Researcher: The target is a minor capsid protein from Bacillaceae: MIRSIPLSLLVHEVTYEEYLENERYGETYAQPVTIKKVRMEPVLSQQQRTSATVREQSMDRYILFFDMTHSEPKVQFKEKSKVTFNGQTYTVSKVSEVYAFSTIPHHIEVMLA

The starting antibody Fv, with heavy (H:) and light (L:) chains each numbered sequentially, is: VH: QVQLQESGPGLVKPSETLSLTCTVSGFGINKYFWHWVRQAPGKGLEWLGVILSDGRTYYNTPFTSRLTISVDTSKNQFSLKLSSVTAADTAVYYCAREYNNEFEHWGQGTLVTVSS VL: EIVLTQSPDFQSVTPKEKVTITCRASQSVRTYVHWYQQKPDQSPKLLIKHASTLQSGIPSRFSGSGSGTDFTLTINSLEAEDAATYYCQQAYDKIDTFGQGTKLEIK

Backbone model:
């Protein structure tokens, strides 16, 4: 049995606004939804060969972990959507569903830029 | 299954405000665009306005001073208010959902008669 | 405002015949034109979306074509249940507009 992500790691809340495709109105987003019990993990620099500039760019990026057991409400993440965390807004660049033994994902990993 | 249902008074006195509600079931209201369209007896379709998911509204030019469209997300409803009505506002009023630029889902329509 | 002009306003037709309805826009709307069928005391029913795409559940005798300013709805073999009023709509501009309608009757 593959266990869900422990609640002790799911300590964050984010605001999610789904991107809506519509040429005539410009960029349009759904009303904000607060998502609770998620994990925001900073993306570390690939290497520390150069400068603080590279490290600063790494710290401006996150992976959002959404656990299908504990995170709420359930949302279907979409590329180009906005995620706001601690007053900073990020764009969804990639959504990866991670499965175990069910047709329902175990958790979702959301790359933020 | 998305279903839309208009409701409100069928008779409104001249100079008063026409108020209609569209109740949406089957989907949440928060990520679509919601339109009002009317049709006077024996006449064609007339677009009134839209409210976007982000709260922006666009109204047909003749109605900009009299029309208000709003959303109540807690009730999964959107509403129309048309002030200072006259007999010319007698029509069947439709609500409709826009998704991907397409108006697949319409309410059944409700007749509103403006009369003394 | 983008004005849509339909032609004809009215047509009386024999079953099995081909019917063509046109919609002309006062300026380009690219392919953002939709076609609706409306029978008495009913709400409009979407037939054709984005100028040429047949809506799910609509018989294949219906088709649409055009882009820019000139659009056509075609019924290739008219059936009795096709007696209705037909509307084009542009959804290109932030202010939508409809054509004035084309009423089809069966002879």
């Amino acid at each position: 049995m593959i266990r869900s992500i422990p609640l002790s790691l799911l300590v964050h809340e984010v605001t999610y606004e789904e991107y809506l495709e519509n040429e005539r109105y410009g960029e349009t987003y759904a009303q904000p939804v607060t998502i609770k019990k998620v994990r925001m993990e900073p993306v570390l620099s690939q290497q520390q060969r150069t400068s603080a500039t590279v490290r600063e760019q790494s710290m401006d990026r996150y992976i959002l972990f959404f656990d299908m057991t504990h995170s709420e409400p359930k949302v279907q993440f979409k590329e180009k959507s906005k995620v706001t965390f601690n007053g900073q807004t990020y764009t969804v660049s990639k959504v990866s569903e991670v499965y175990a033994f069910s047709t329902i994902p175990h958790h979702i990993e959301v790359m933020l830029a | 299954q998305v279903q839309l249902q208009e409701s409100g008074p069928g008779l409104v006195k001249p100079s008063e405000t026409l108020s209609l509600t569209c109740t949406v079931s089957g989907f949440g209201i928060n990520k679509y665009f919601w339109h009002w369209v009317r049709q006077a007896p024996g006449k064609g379709l007339e677009w009134l306005g839209v409210i976007l998911s982000d709260g922006r509204t666009y109204y047909n030019t003749p109605f900009t001073s009299r029309l208000t469209i709003s959303v109540d997300t807690s009730k999964n409803q959107f509403s129309l208010k048309l002030s200072s009505v006259t007999a010319a506002d007698t029509a069947v009023y439709y609500c409709a959902r826009e998704y991907n630029n397409e108006f697949e889902h319409w309410g059944q329509g409700t007749l509103v008669t403006v009369s003394s | 405002e983008i004005v849509l002009t339909q032609s004809p306003d009215f047509q009386s037709v024999t079953p099995k015949e081909k019917v063509t309805i046109t919609c002309r826009a006062s300026q380009s709307v690219r392919t953002y034109v939709h076609w609706y069928q409306q029978k008495p005391d009913q709400s409009p029913k979407l037939l054709i979306k984005h100028a040429s795409t047949l809506q799910s559940g609509i018989p294949s005798r219906f088709s649409g074509s055009g882009s820019g300013t000139d659009f056509t709805l075609t019924i290739n073999s008219l059936e009795a249940e096709d007696a209705a009023t037909y509307y084009c709509q542009q959804a290109y501009d932030k202010i939508d507009t409809f054509g004035q309608g084309t009423k089809l009757e069966i002879k």

Modeller: None of these binders has been made or tested, so every structure and outcome is a prediction.

Researcher: What does H:Glu98Pro + L:Asp96Tyr do?

Modeller: These acids sit in CDR-H3 and CDR-L3, with no assignable contacts because the starting design has no reliable placement on the target. The variant is inferior by the score and also lacks a clear pose, so the start remains the baseline. Lost negative charge or proline's backbone constraint could be responsible.

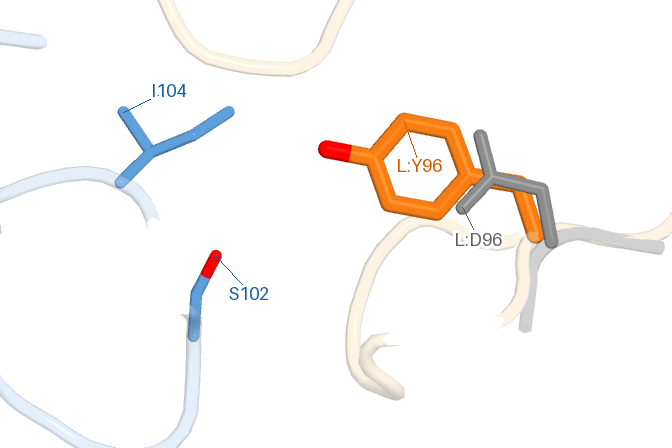
L:Asp96Tyr with the old binder overlaid on the new pose, showing the old side chain in gray, the new in orange and target Ser102 and Ile104 in blue. In every panel, a dashed line is a polar contact in that particular model; the text counts only contacts that most of the models share.

Researcher: And L:Arg30Ser + L:Lys94Pro?

Modeller: That removes positive charges from CDR-L1 and CDR-L3, neither with a known partner. Predicted affinity is about the same, and the pose stays unresolved. The baseline stands.

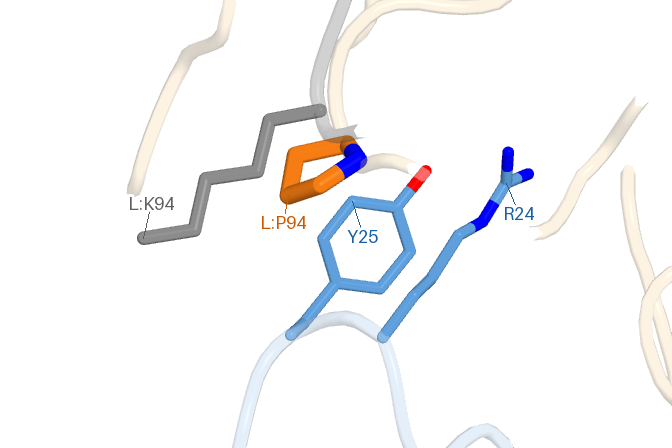
L:Lys94Pro beside target Arg24 and Tyr25.

Researcher: What about L:Lys94Pro alone?

Modeller: The lysine's contacts are undefined, and the variant ties with the baseline. Its placement is still uncertain, though CDR-L3 seems to tolerate a rigid, uncharged residue here. Lysine stays.

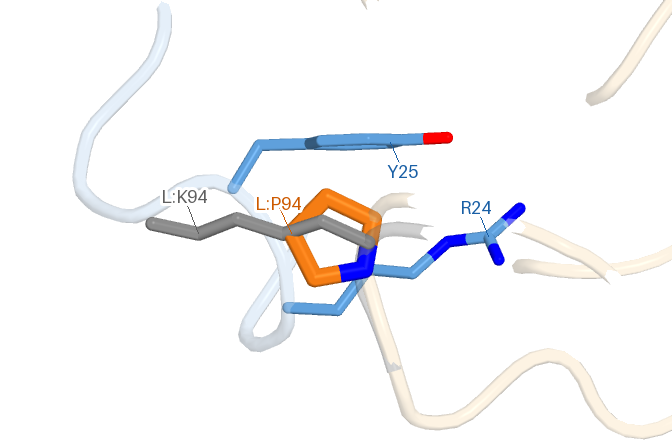
L:Lys94Pro with target Arg24 and Tyr25.

Researcher: How does H:Asn101Glu + H:Phe103Leu fare?

Modeller: Neither CDR-H3 residue has an established contact. The variant is level by the score and is set aside. Adding an acid while trading a ring for a smaller hydrophobic group leaves the docking ambiguous.

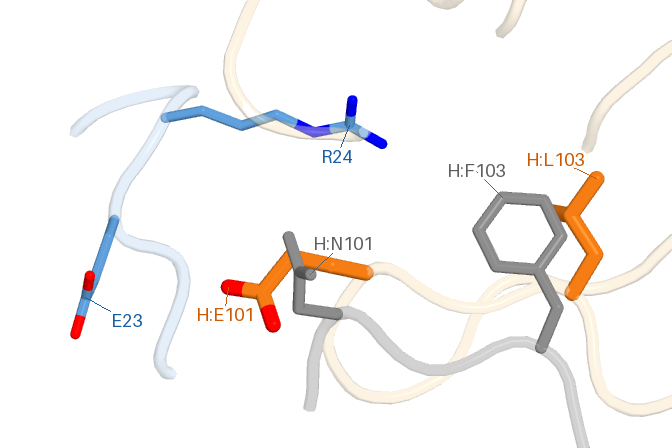
H:Asn101Glu + H:Phe103Leu near target Glu23 and Arg24.

Researcher: And L:Ala91Gln?

Modeller: This small CDR-L3 residue has no identifiable partner. A longer, polar glutamine leaves expected affinity about unchanged and brings no trustworthy pose, so alanine remains.

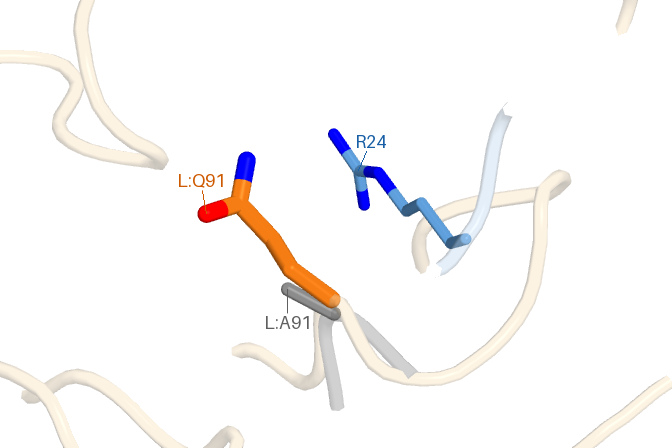
L:Ala91Gln beside target Arg24.

Researcher: What happens with L:Asp93Thr + L:Lys94Pro?

Modeller: The baseline gives no dependable contacts for these CDR-L3 neighbours. The variant is comparable by the score and is not kept. It does show contacts: the backbone of L:Thr93 hydrogen-bonds to target Arg24, and L:Pro94 rests against target Tyr25. A more definite pose evidently need not mean higher predicted affinity.

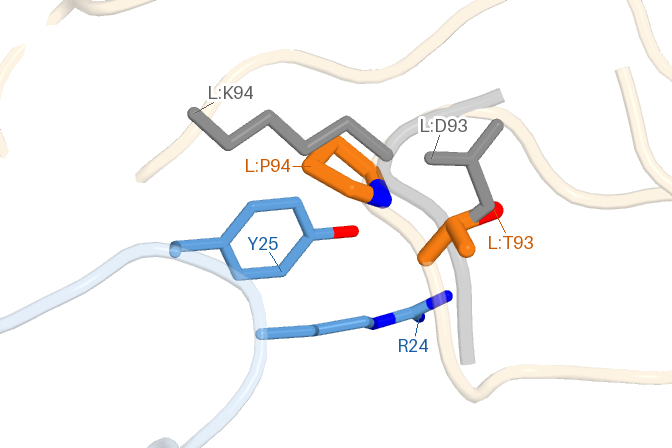
L:Asp93Thr + L:Lys94Pro with target Arg24 and Tyr25.

Researcher: What about H:Phe33Ser + H:Glu98Met?

Modeller: These replace a CDR-H1 aromatic and a CDR-H3 acid, both with undetermined partners. The pair is expected to reduce affinity and is dropped. No clear pose emerges, so the cost could lie in losing the ring, the charge or both.

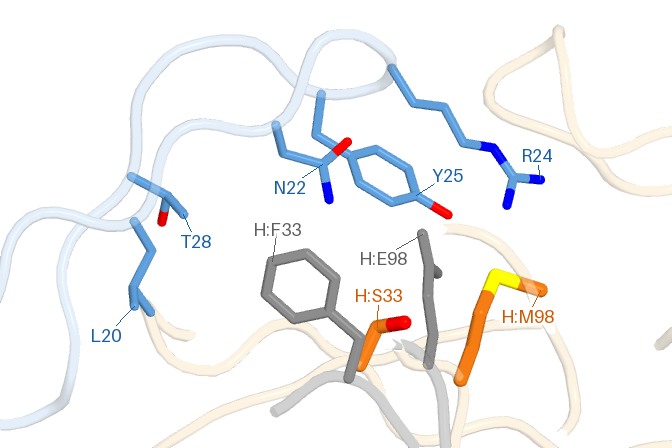
H:Phe33Ser + H:Glu98Met among target Leu20, Asn22, Arg24, Tyr25 and Thr28.

Researcher: And H:Val50Phe + H:Leu52Arg?

Modeller: Both are aliphatic CDR-H2 residues whose contacts are unsettled. The variant is inferior by the score, and the baseline holds. Extra bulk or charge may fit poorly there, but the pose is too uncertain to tell.

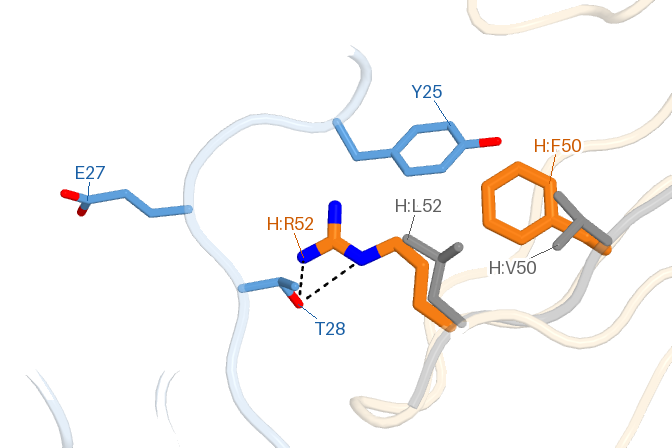
H:Val50Phe + H:Leu52Arg near target Tyr25, Glu27 and Thr28.

Researcher: How does H:Phe33Val + H:Glu98Asn compare?

Modeller: The original residues still have no assigned contacts. This pair is expected to reduce affinity, gives no firm pose and is discarded. Every variant replacing H:Glu98 has lost ground, which suggests the acid matters, although it never changes alone.

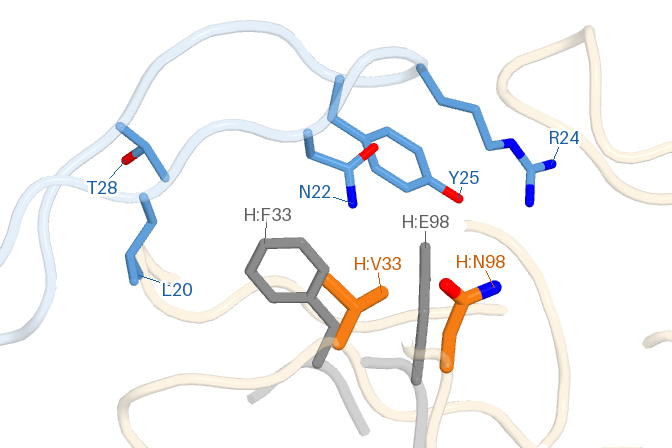
H:Phe33Val + H:Glu98Asn among target Leu20, Asn22, Arg24, Tyr25 and Thr28.

Researcher: What does H:Lys31Trp + H:Ser53Phe do?

Modeller: It puts large aromatics in place of polar residues in CDR-H1 and CDR-H2, whose partners are unknown. The result is inferior by the score and is not kept. With the docking still doubtful, crowding and lost polar interactions are only possible explanations.

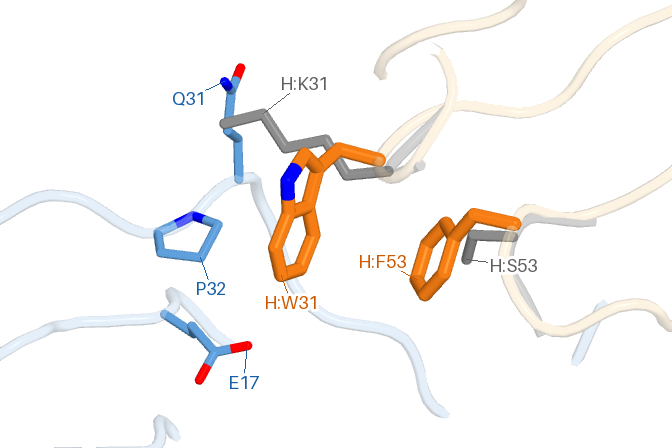
H:Lys31Trp + H:Ser53Phe near target Glu17, Gln31 and Pro32, with the old binder overlaid on the new pose.

Researcher: And H:Asn30His + L:Lys94Arg?

Modeller: Neither residue, in CDR-H1 and CDR-L3 respectively, has a defined baseline contact. Predicted affinity is about the same, so the start is retained. In the variant, H:His30 lies against target Gln31, and their backbones share a hydrogen bond. L:Arg94 hydrogen-bonds to the backbone of target Arg24 and leans on target Tyr25. These contacts bring no evident advantage.

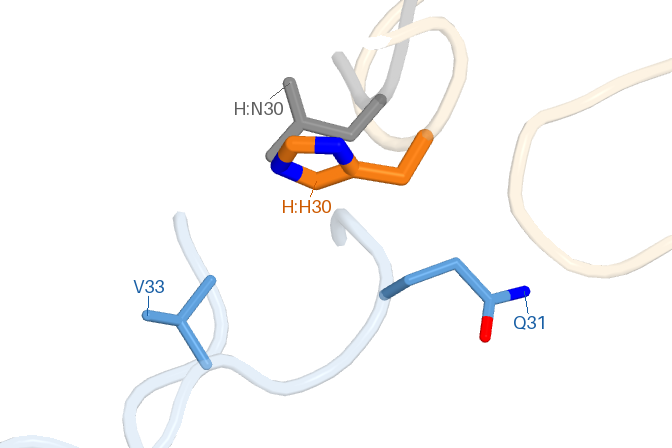
H:Asn30His beside target Gln31 and Val33.

Researcher: What about H:Asn30Gly?

Modeller: It replaces the same asparagine, with its unresolved contacts. The edit is expected to enhance affinity, and this variant becomes the baseline. H:Gly30 makes a backbone-to-backbone hydrogen bond with target Gln31. Histidine makes that bond too, so the bond alone is an unlikely explanation. Glycine's conformational freedom may let the loop form it with less strain.

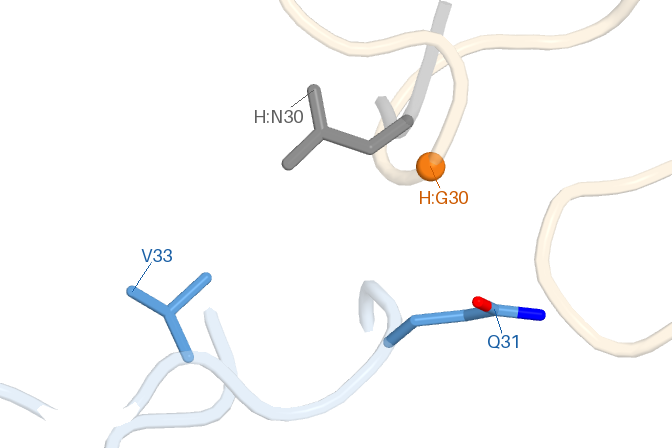
H:Asn30Gly beside target Gln31 and Val33.

Researcher: How does L:Arg30Glu + L:Tyr32Lys fare?

Modeller: In the new baseline, both CDR-L1 residues engage target Glu23, the arginine by a salt bridge and the tyrosine by a hydrogen bond. The variant is level by the score and is not adopted. L:Lys32 takes over the salt bridge, while L:Glu30 puts a negative charge near that same target acid. The relocated bridge may roughly compensate for the losses and the repulsion.

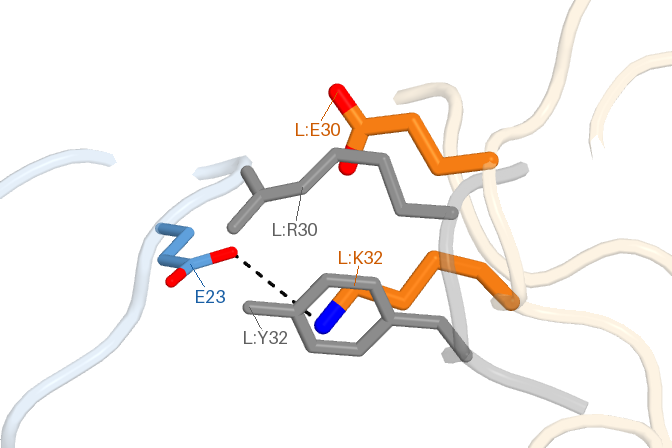
L:Arg30Glu + L:Tyr32Lys around target Glu23.

Researcher: And H:Gly55Leu + H:Asn101Thr?

Modeller: H:Gly55 in CDR-H2 has no persistent target contact, and H:Asn101 in CDR-H3 only grazes target Asn22 and Arg24. The variant is far superior by the score, and both edits join the baseline. H:Leu55 just brushes target Gln31, while H:Thr101 sits against target Arg24. The unedited H:Glu98 also gains packing against target Arg24 and Tyr25, plus a hydrogen bond to that tyrosine. The branched threonine may help seat CDR-H3 on this target loop, but its share cannot be separated from leucine's.

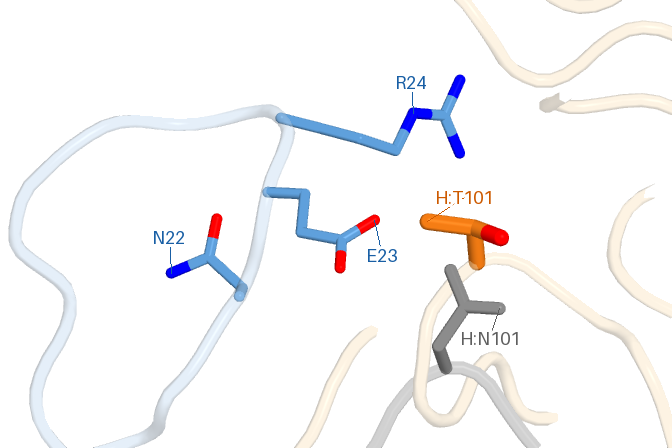
H:Asn101Thr with target Asn22, Glu23 and Arg24.

Researcher: What does L:Ile95Leu do?

Modeller: This CDR-L3 isoleucine makes only glancing contact with target Arg24. Expected affinity is essentially unchanged, and isoleucine stays. Leucine is equally peripheral, so rearranging the hydrophobic branches probably matters little.

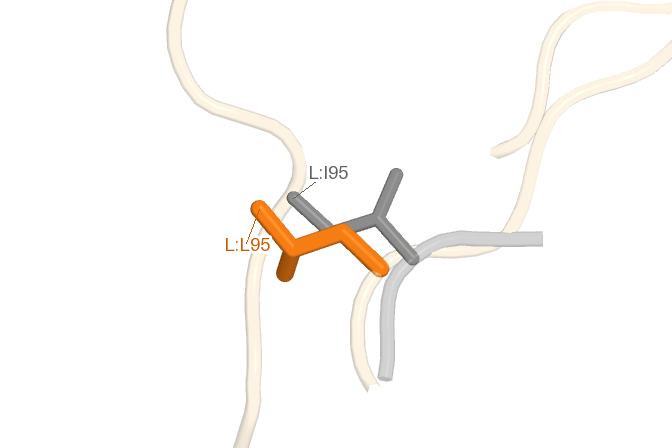
L:Ile95Leu, with no target residue near enough to draw.

Researcher: What about H:Tyr32Gly + L:Asp93Thr?

Modeller: H:Tyr32 in CDR-H1 skims target Leu20, and L:Asp93 hydrogen-bonds through its backbone to target Arg24. The pair is expected to enhance affinity and is carried forward. H:Gly32 has no lasting target contact, L:Thr93 keeps the backbone bond, and H:Glu98 loses its packing against target Arg24. The contacts do not explain the gain, and neither edit is isolated.

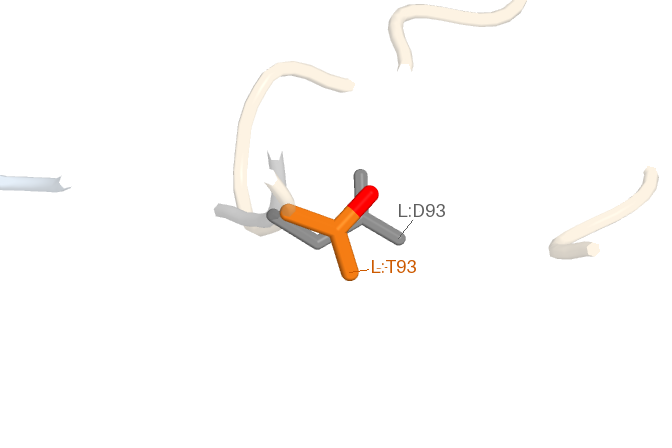
L:Asp93Thr, with no target residue within drawing range.

Researcher: And H:Gly30Met + L:Thr93Glu?

Modeller: Both current residues use backbone hydrogen bonds, H:Gly30 to target Gln31 and L:Thr93 to target Arg24. The variant is expected to reduce affinity greatly, so the baseline stays. H:Met30 presses against target Gln31 but loses the backbone bond, whereas L:Glu93 keeps its own. Methionine may displace CDR-H1, though the added acid could also contribute near a target loop rich in glutamates.

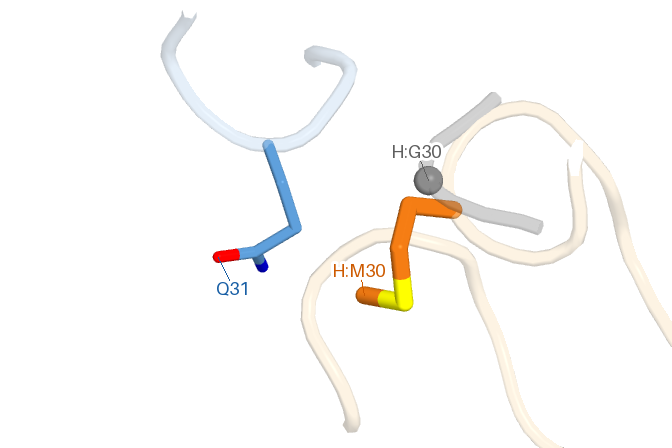
H:Gly30Met beside target Gln31.

Researcher: Which design is best overall?

Modeller: The one carrying H:Asn30Gly + H:Tyr32Gly + H:Gly55Leu + H:Asn101Thr + L:Asp93Thr. It is far superior to the start by the score, with moderate confidence in its predicted interface. Its sequences are: VH: QVQLQESGPGLVKPSETLSLTCTVSGFGIGKGFWHWVRQAPGKGLEWLGVILSDLRTYYNTPFTSRLTISVDTSKNQFSLKLSSVTAADTAVYYCAREYNTEFEHWGQGTLVTVSS VL: EIVLTQSPDFQSVTPKEKVTITCRASQSVRTYVHWYQQKPDQSPKLLIKHASTLQSGIPSRFSGSGSGTDFTLTINSLEAEDAATYYCQQAYTKIDTFGQGTKLEIK

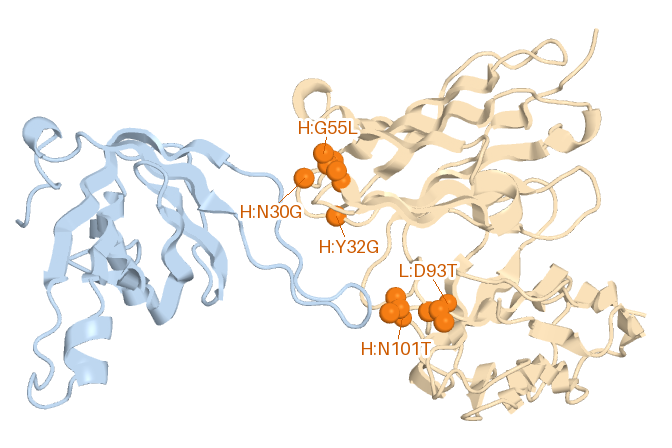
The final complex, with the target pale blue, the binder pale orange and side chains that differ from the start as orange spheres.

Researcher: What does this target want from a binder?

Modeller: The predictions favor gripping the target's loop residues between Glu18 and Gln31, especially Arg24 and Tyr25. Target Arg24 takes salt bridges from the acids H:Glu98 and L:Asp96, packing from H:Thr101, and hydrogen bonds from the backbones of L:Ala91 and L:Thr93. Target Tyr25 hydrogen-bonds to H:Glu98 and is surrounded by aromatic and aliphatic surfaces from H:Phe33, H:Leu52, H:Tyr58 and L:Lys94. The H:Phe33 ring also covers target Leu20, Asn22 and Thr28.

Around that centre, they favor polar partners. H:Lys31 pairs with target Glu18, and L:Tyr32 hydrogen-bonds to target Glu23. H:Ser53 hydrogen-bonds with target Tyr29 and Gln31, and H:Arg56 with target Tyr25, Glu27 and Thr28, mostly through backbone atoms on one side. Flexible H:Gly30 is the preferred partner for the backbone of target Gln31.

The cautions all come from paired edits. The predictions disfavor replacing H:Glu98 together with H:Phe33 or L:Asp96, putting bulky groups at H:Val50 and H:Leu52 or at H:Lys31 and H:Ser53, and above all combining H:Met30 with L:Glu93.